# Substitutions in a minibinder against a bacterial antirestriction protein

The target was a bacterial antirestriction protein: MNKSIGDESEQITCREATYESVRNTGCPYFPYFGESKYQFTEAASSLLRELCDEYRVGSWSCMELSNGAWYVYPLDCETMCLKDGDGGLHLMSADGAGLAVTAYLVNQLSWMYHEDGQAEESMAASDHFHNLREFYFEHPDAAAIFNVVD

The starting binder was: MKTYAEINREAYRAYPEFARNELRFLKRKLAEVLADPSGDPEKLAIVRKQFERYGEVLFASDEAYEEVRRRYLQ

This is the structural model for those sequences.
């Protein structure tokens, strides 16, 4: 679906995941994050608590991208301030924070699968990571996201 | 405690395939940003910062990295 950046008619689009899609779609990263996107969301929430001092718990949803990637994001926040690990703080939307934590986790998964000798799973996770990056490079919060997870 | 950047650098050193994939991505983004007539400075800054963070571990030689650094990362 996605083409070069210079072709605006071929931009990556997104849509909120449906109840049916969430219910019928397993998490491809079993056993590391469980059998469902809900269990992946538990890992994402835990990471967000580590990166954002004000975040504790809340509802999450899933966004599906036209290039085959997906991310989870918190629902009960509008803007969030995430740490970059060097003492820097970066303001972004809750949508941006979701992209950041999802990208972080799938990138780590690609390395973990590689270390375990699971080349096919590693490649799939790496493709997911790069498809997310294609999307958030164009995101209003791009600079903040890159500063936190890169 | 390791930062995300430190973790990424270690992975790129250990796993050349990941380093090659990352360099391909960054080179493509740099080319796209430089070819864009709008000249979006925020996108250029993002790409420059990624090269500054990872260039030493992504390029096959110090000479290749230094050429990109001199030309684009001033």
């Amino acid at each position: 679906m996605n083409k070069s950046i210079g072709d605006e008619s071929e931009q990556i689009t997104c849509r909120e995941a449906t109840y049916e899609s969430v219910r019928n779609t397993g998490c491809p990263y079993f056993p590391y994050f469980g059998e469902s996107k809900y269990q992946f969301t538990e890992a994402a929430s835990s990471l967000l608590r580590e990166l954002c001092d004000e975040y504790r718990v809340g509802s999450w949803s899933c966004m599906e991208l036209s290039n085959g990637a997906w991310y989870v994001y918190p629902l009960d926040c509008e803007t969030m301030c995430l740490k970059d690990g060097d003492g820097g703080l970066h303001l972004m939307s809750a949508d941006g924070a979701g992209l950041a934590v999802t990208a972080y986790l799938v990138n780590q998964l690609s390395w973990m699968y590689h270390e375990d000798g699971q080349a096919e799973e590693s490649m799939a996770a790496s493709d997911h990571f790069h498809n997310l990056r294609e999307f958030y490079f164009e995101h209003p919060d791009a600079a903040a996201i890159f500063n936190v997870v890169d | 405690m390791k930062t995300y950047a430190e973790i990424n650098r270690e992975a790129y050193r250990a796993y050349p395939e990941f380093a090659r994939n990352e360099l391909r991505f960054l080179k493509r983004k740099l080319a796209e940003v430089l070819a864009d007539p709008s000249g979006d400075p925020e996108k250029l800054a993002i790409v420059r910062k990624q090269f500054e963070r990872y260039g030493e571990v992504l390029f096959a030689s110090d000479e290749a990295y230094e050429e990109v650094r001199r030309r684009y990362l001033q």

All structures and binding effects described here were predicted computationally, and none was tested by experiment.

## E22M, F25M, E32D and E42R

The first candidate carried E22M, F25M, E32D and E42R. Binder E22 had formed a salt bridge with target R133, against which F25 also rested, while E32 grazed target I5 and E42 met target A143. Predicted binding was much weaker than for the starting design, which remained the current lead. No reliable binding pose emerged, so disruption around R133 was only a possible cause.

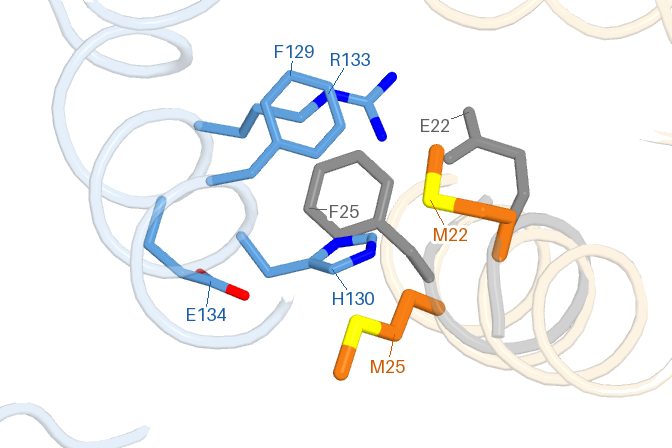
F25M and E22M overlaid on the earlier pose near target R133 and E134, with old side chains gray, new ones orange and target residues blue. These views use one predicted model apiece and draw its polar contacts as dashes; the text goes by what most predictions agree on, which may be fewer bonds.

## R28F, K29I, Q50E and R53Y

R28F and K29I replaced the binder's salt bridge partners for target E134, while Q50E and R53Y replaced residues hydrogen bonded to target D150. This candidate had far weaker predicted binding. F28, I29 and Y53 offered only packing, and E50 paired with target R133 but lay near the like-charged D150. Removing positive charges and adding a negative one probably suited this acidic surface poorly.

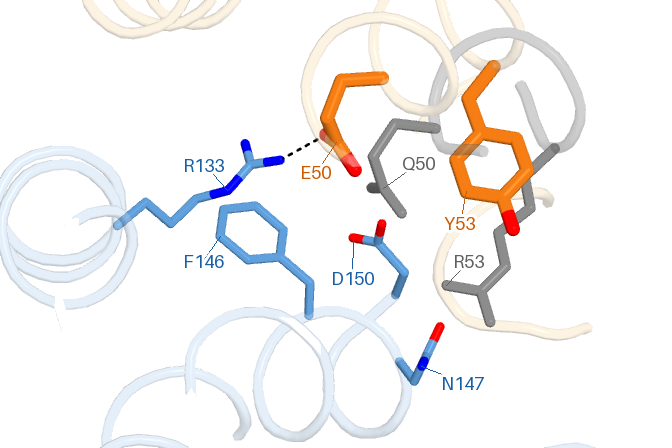
Q50E and R53Y beside target R133, F146, N147 and D150.

## Y4Q, I7R and E22Y

Before Y4Q, I7R and E22Y, binder Y4 contacted target Y104, N107, V149 and D150, I7 lay against target W111, and E22 paired with target R133 close to D150. Predicted binding became stronger, and this candidate became the current lead. Q4 kept the Y104 contact, R7 only skimmed the target, and Y22 rested against R133. Relief of repulsion from D150 may have helped, although no substitution was isolated.

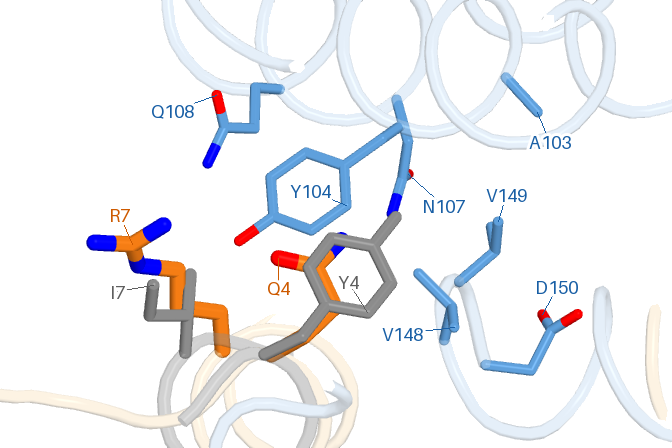
Y4Q and I7R near target Y104, N107 and Q108.

## K29T

K29T shortened a binder lysine that formed salt bridges with target E134 and E138 and lay against F137. This alone made predicted binding much weaker, and the binder could not be placed reliably. Threonine presumably lacked both the charge to engage the glutamates and the reach to cover the ring.

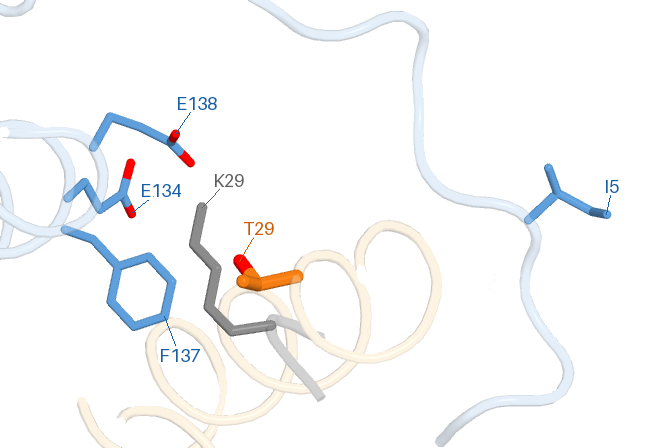
K29T with target E134, F137 and E138.

## V47A

V47A trimmed another binder side chain touching target F137. Predicted binding was far weaker than for the current lead. No dependable pose was obtained, but the smaller alanine may have left a gap in the hydrophobic packing around F137.

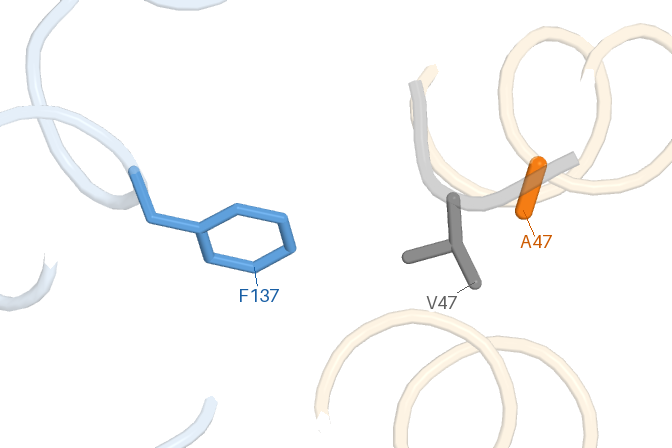
V47A overlaid on the earlier pose beside target F137.

## N21P

N21P altered a position in the binder's second helix that had no stable target contact. The result was stronger predicted binding, and the substitution was carried forward. Proline made no stable contact either, but binder T3 now met target G85, and E17 and F18 engaged target H114. The effect was probably indirect, perhaps a backbone constraint that repositioned nearby residues.

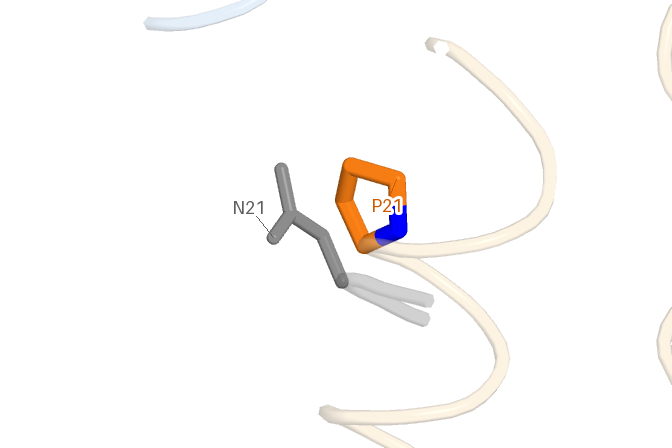
N21P, with no target residue close enough to be drawn.

## E17Q, K29R and Y54M

E17Q, K29R and Y54M changed the binder's partners for target H114, the E134 to E138 patch and D150, respectively. Binding was predicted to be much weaker. Q17 preserved the hydrogen bond and R29 the salt bridges, whereas M54 scarcely reached D150. Lost tyrosine packing may have contributed, but the contacts did not explain so large a decline.

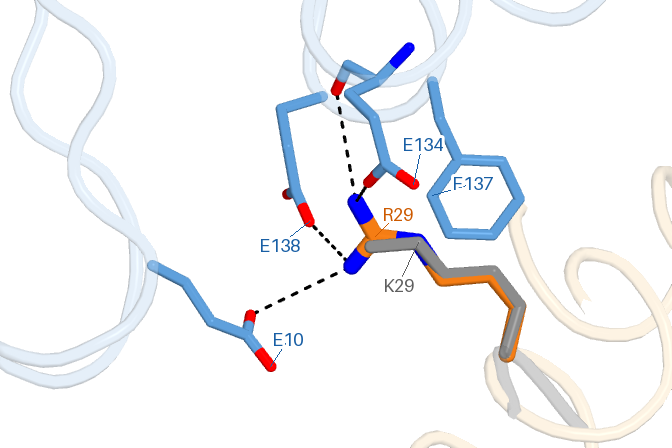
K29R beside target E134, F137 and E138.

## R7K, F25L, R28Y and R53Y

This candidate combined R7K, F25L, R28Y and R53Y. Binder R7 had brushed target Q108 and W111, F25 had covered target R133, E134 and F137, R28 had paired with E134, and R53 had touched target D150. Much weaker predicted binding followed, with no trustworthy pose. Losing both the ring at 25 and the charge at 28 plausibly loosened the second helix's hold.

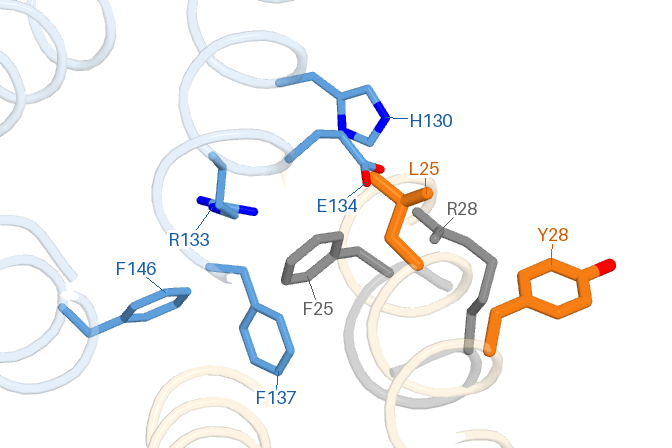
F25L and R28Y overlaid on the earlier pose near target R133, E134 and F137.

## R7K, E17R, R28Q and K49E

Alongside R7K at the interface's edge, E17R, R28Q and K49E replaced binder residues making polar contacts with target H114, E134 and N147, respectively. Predicted binding was again far weaker. The complex could not be modeled with confidence, though two charge reversals and a neutralized arginine may have upset its electrostatic match.

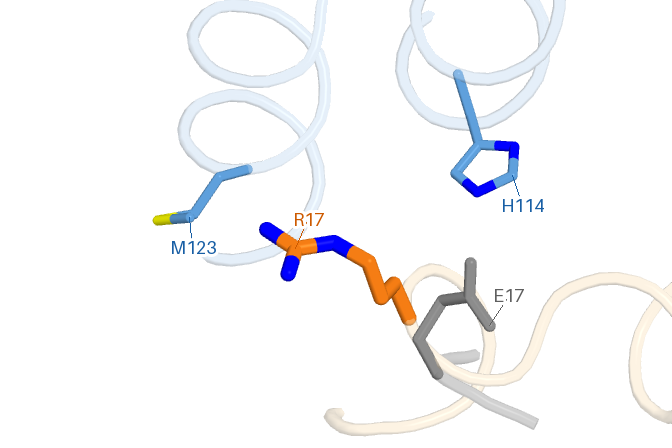
E17R overlaid on the earlier pose near target H114 and M123.

## E17Q, Y22W, I46M and Y54R

E17Q, Y22W and Y54R altered binder contacts with target H114, R133 and D150, while I46M replaced a residue nestled among target F137, A142, A143 and F146. The combination gave much weaker predicted binding. Q17 and M46 kept their partners, W22 spread onto further residues, and R54 formed a salt bridge with D150. However, binder T3, Q4 and N8 lost contacts, suggesting that local gains came at the first helix's expense.

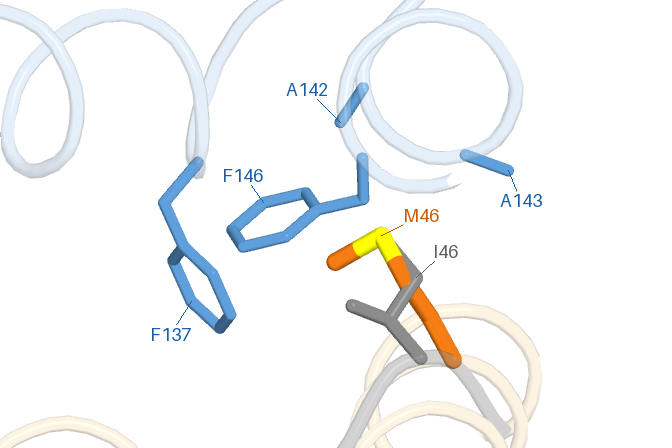
I46M among target F137, A142, A143 and F146.

## A11T, Y15R and F25M

A11T, Y15R and F25M replaced binder residues resting on target W111, H114 and the R133, E134 and F137 patch, respectively. Relative to the current lead, predicted binding was far weaker. R15 hydrogen bonded to target H114 and S122, but T11 hardly reached W111, binder F18 left it, and M25 retained only E134. Poorer coverage of the target's aromatic rings probably outweighed the new contacts.

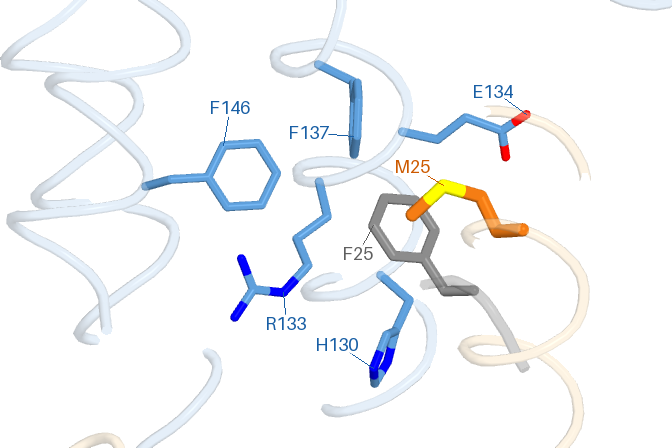
F25M near target R133, E134 and F137.

## Y15E, F25Y and R28I

Y15E changed a binder neighbor of target H114, F25Y added a hydroxyl to the ring beside target F137, and R28I replaced a salt bridge partner of target E134. Predicted binding proved much weaker. E15 still touched H114, but Y25 lost F137, I28 had no stable contact, and binder E17 lost its hydrogen bond to H114. Any of these losses could have contributed.

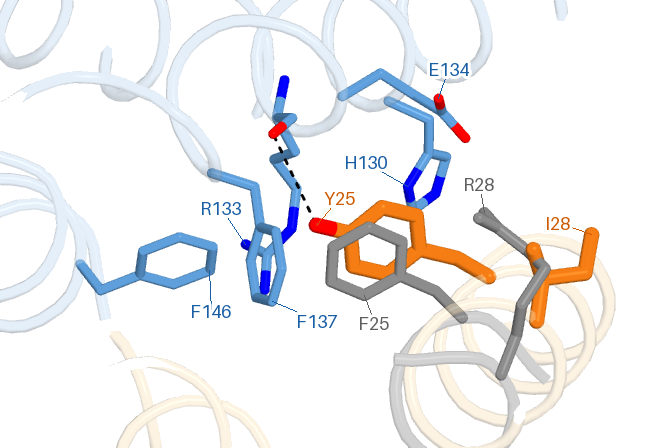
F25Y and R28I near target R133, E134 and F137.

## Q4N, E17D, Y22I and D62E

Q4N, E17D and Y22I changed binder residues contacting target Y104, H114 and R133, while D62E changed one without a stable partner. Predicted binding was about the same, so the current lead was retained. N4 added a hydrogen bond to the target's V149 backbone, I22 met target H130 and R133, and neither D17 nor E62 engaged the target. Gains and losses may have balanced.

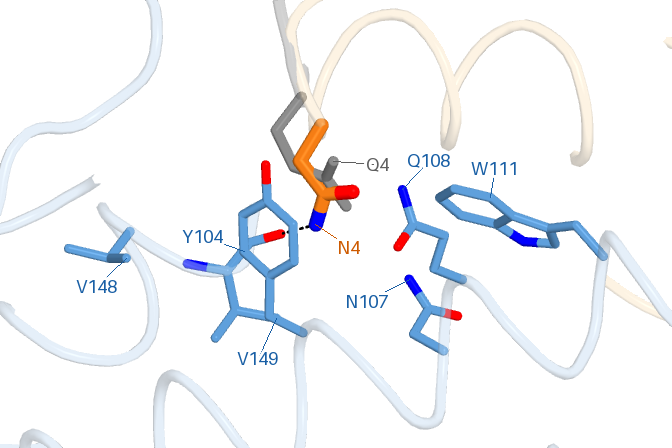
Q4N near target Y104, N107 and V149.

## A5K, A11V, E42A and A60P

Of the binder residues replaced by A5K, A11V, E42A and A60P, only A11 had a stable contact, with target W111. Stronger predicted binding made this candidate the current lead. K5 formed a salt bridge with target D86, hydrogen bonded to the backbones of D84 and N147, and touched D150. V11 stayed on W111, while A42 and P60 made no stable contact. Lysine's fit among acidic residues was the likeliest explanation, but it was not tested alone.

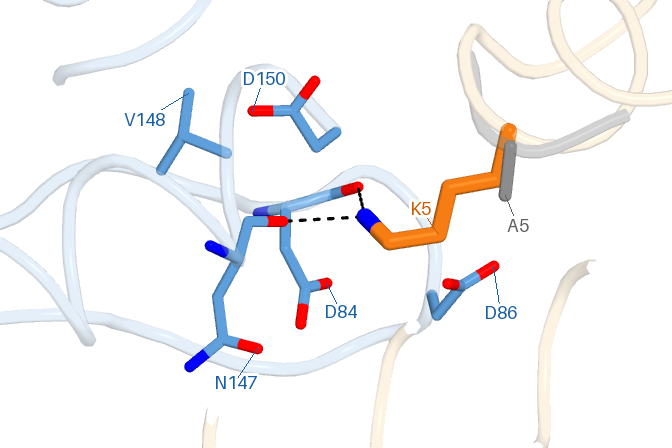
A5K among target D84, D86, N147 and D150.

## E32W

E32W replaced a binder glutamate that only brushed target D7 and S9. Predicted binding was essentially unchanged, and the substitution was not kept. The tryptophan lay against target E10, apparently too peripheral a contact to matter.

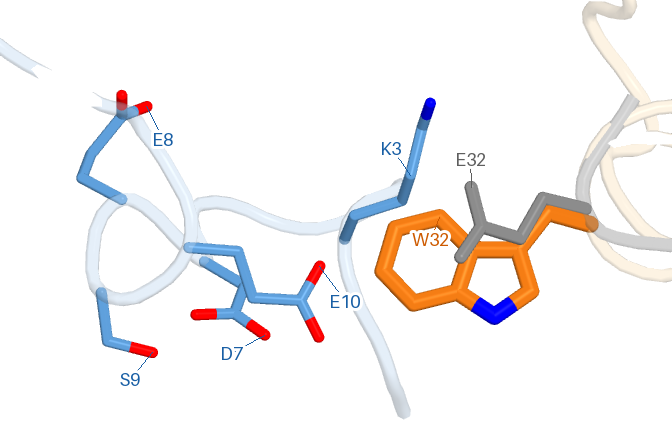
E32W near target D7, S9 and E10.

## V33M

V33M lengthened a binder side chain at the fringe of target F137. It made little difference to predicted binding and was set aside. Methionine also merely grazed the ring, so its extra length seemed to add no useful packing.

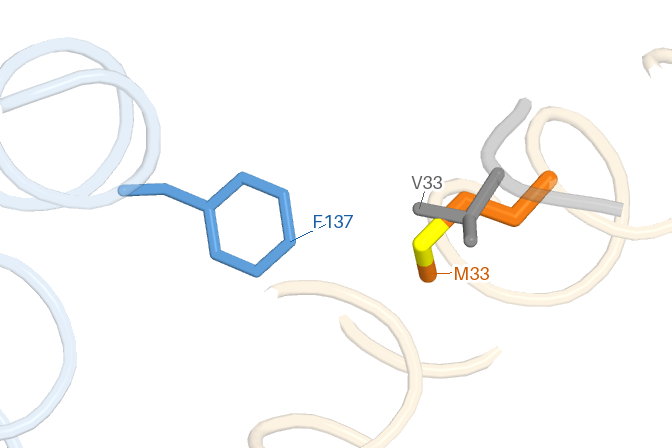
V33M beside target F137.

## T3V, K5V, E17D and V47I

T3V and K5V altered binder residues facing the target's D84 to D86 loop, while E17D and V47I altered partners of target H114 and F137. Predicted binding became much weaker. I47 still met F137, but V3 and D17 had no stable contacts, V5 only skimmed target D150, and binder N8 lost its hydrogen bond to target V149. Loss of the lysine's polar network was a plausible cause, since E17D had appeared earlier in a tolerated combination.

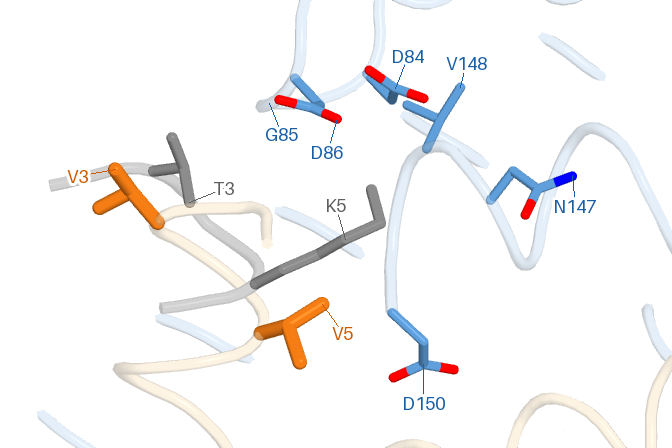
K5V and T3V near target D84, G85, D86 and D150.

## The resulting design and the target's preferences

The best design carried Y4Q, A5K, I7R, A11V, N21P, E22Y, E42A and A60P, and its predicted binding was far stronger than at the start.

Its sequence was: MKTQKERNREVYRAYPEFARPYLRFLKRKLAEVLADPSGDPAKLAIVRKQFERYGEVLFPSDEAYEEVRRRYLQ

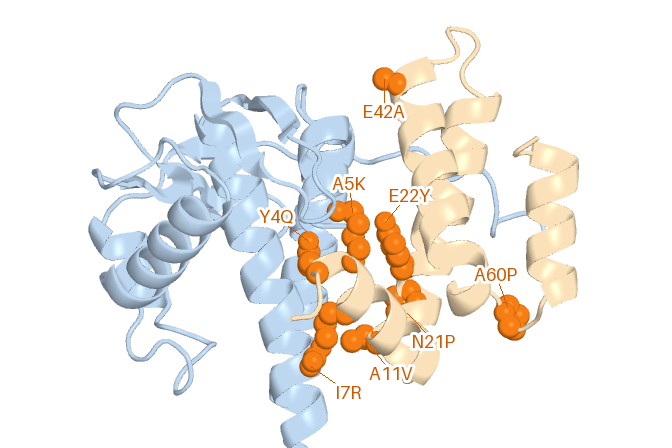
The final complex, with the target pale blue, the binder pale orange and side chains differing from the start as orange spheres.

The predictions favored hydrophobic cover for the target's aromatic residues: binder F25, I46 and V47 around target F137 and F146, and binder V11 and F18 on target W111. They also favored positive side chains facing acidic patches, with binder R28, K29 and K43 at target E134 and E138, and K5 at target D86. Proline at binder position 21 helped without stable contact, and uncharged tyrosine or isoleucine appeared acceptable at 22.

The clearest substitutions to avoid were K29T and V47A, each of which alone made predicted binding much weaker. Every candidate replacing binder F25 or R28 also fared poorly, although always alongside other substitutions. Added bulk at 32 or 33 brought no predicted benefit, and new contacts did not reliably compensate for losing established ones.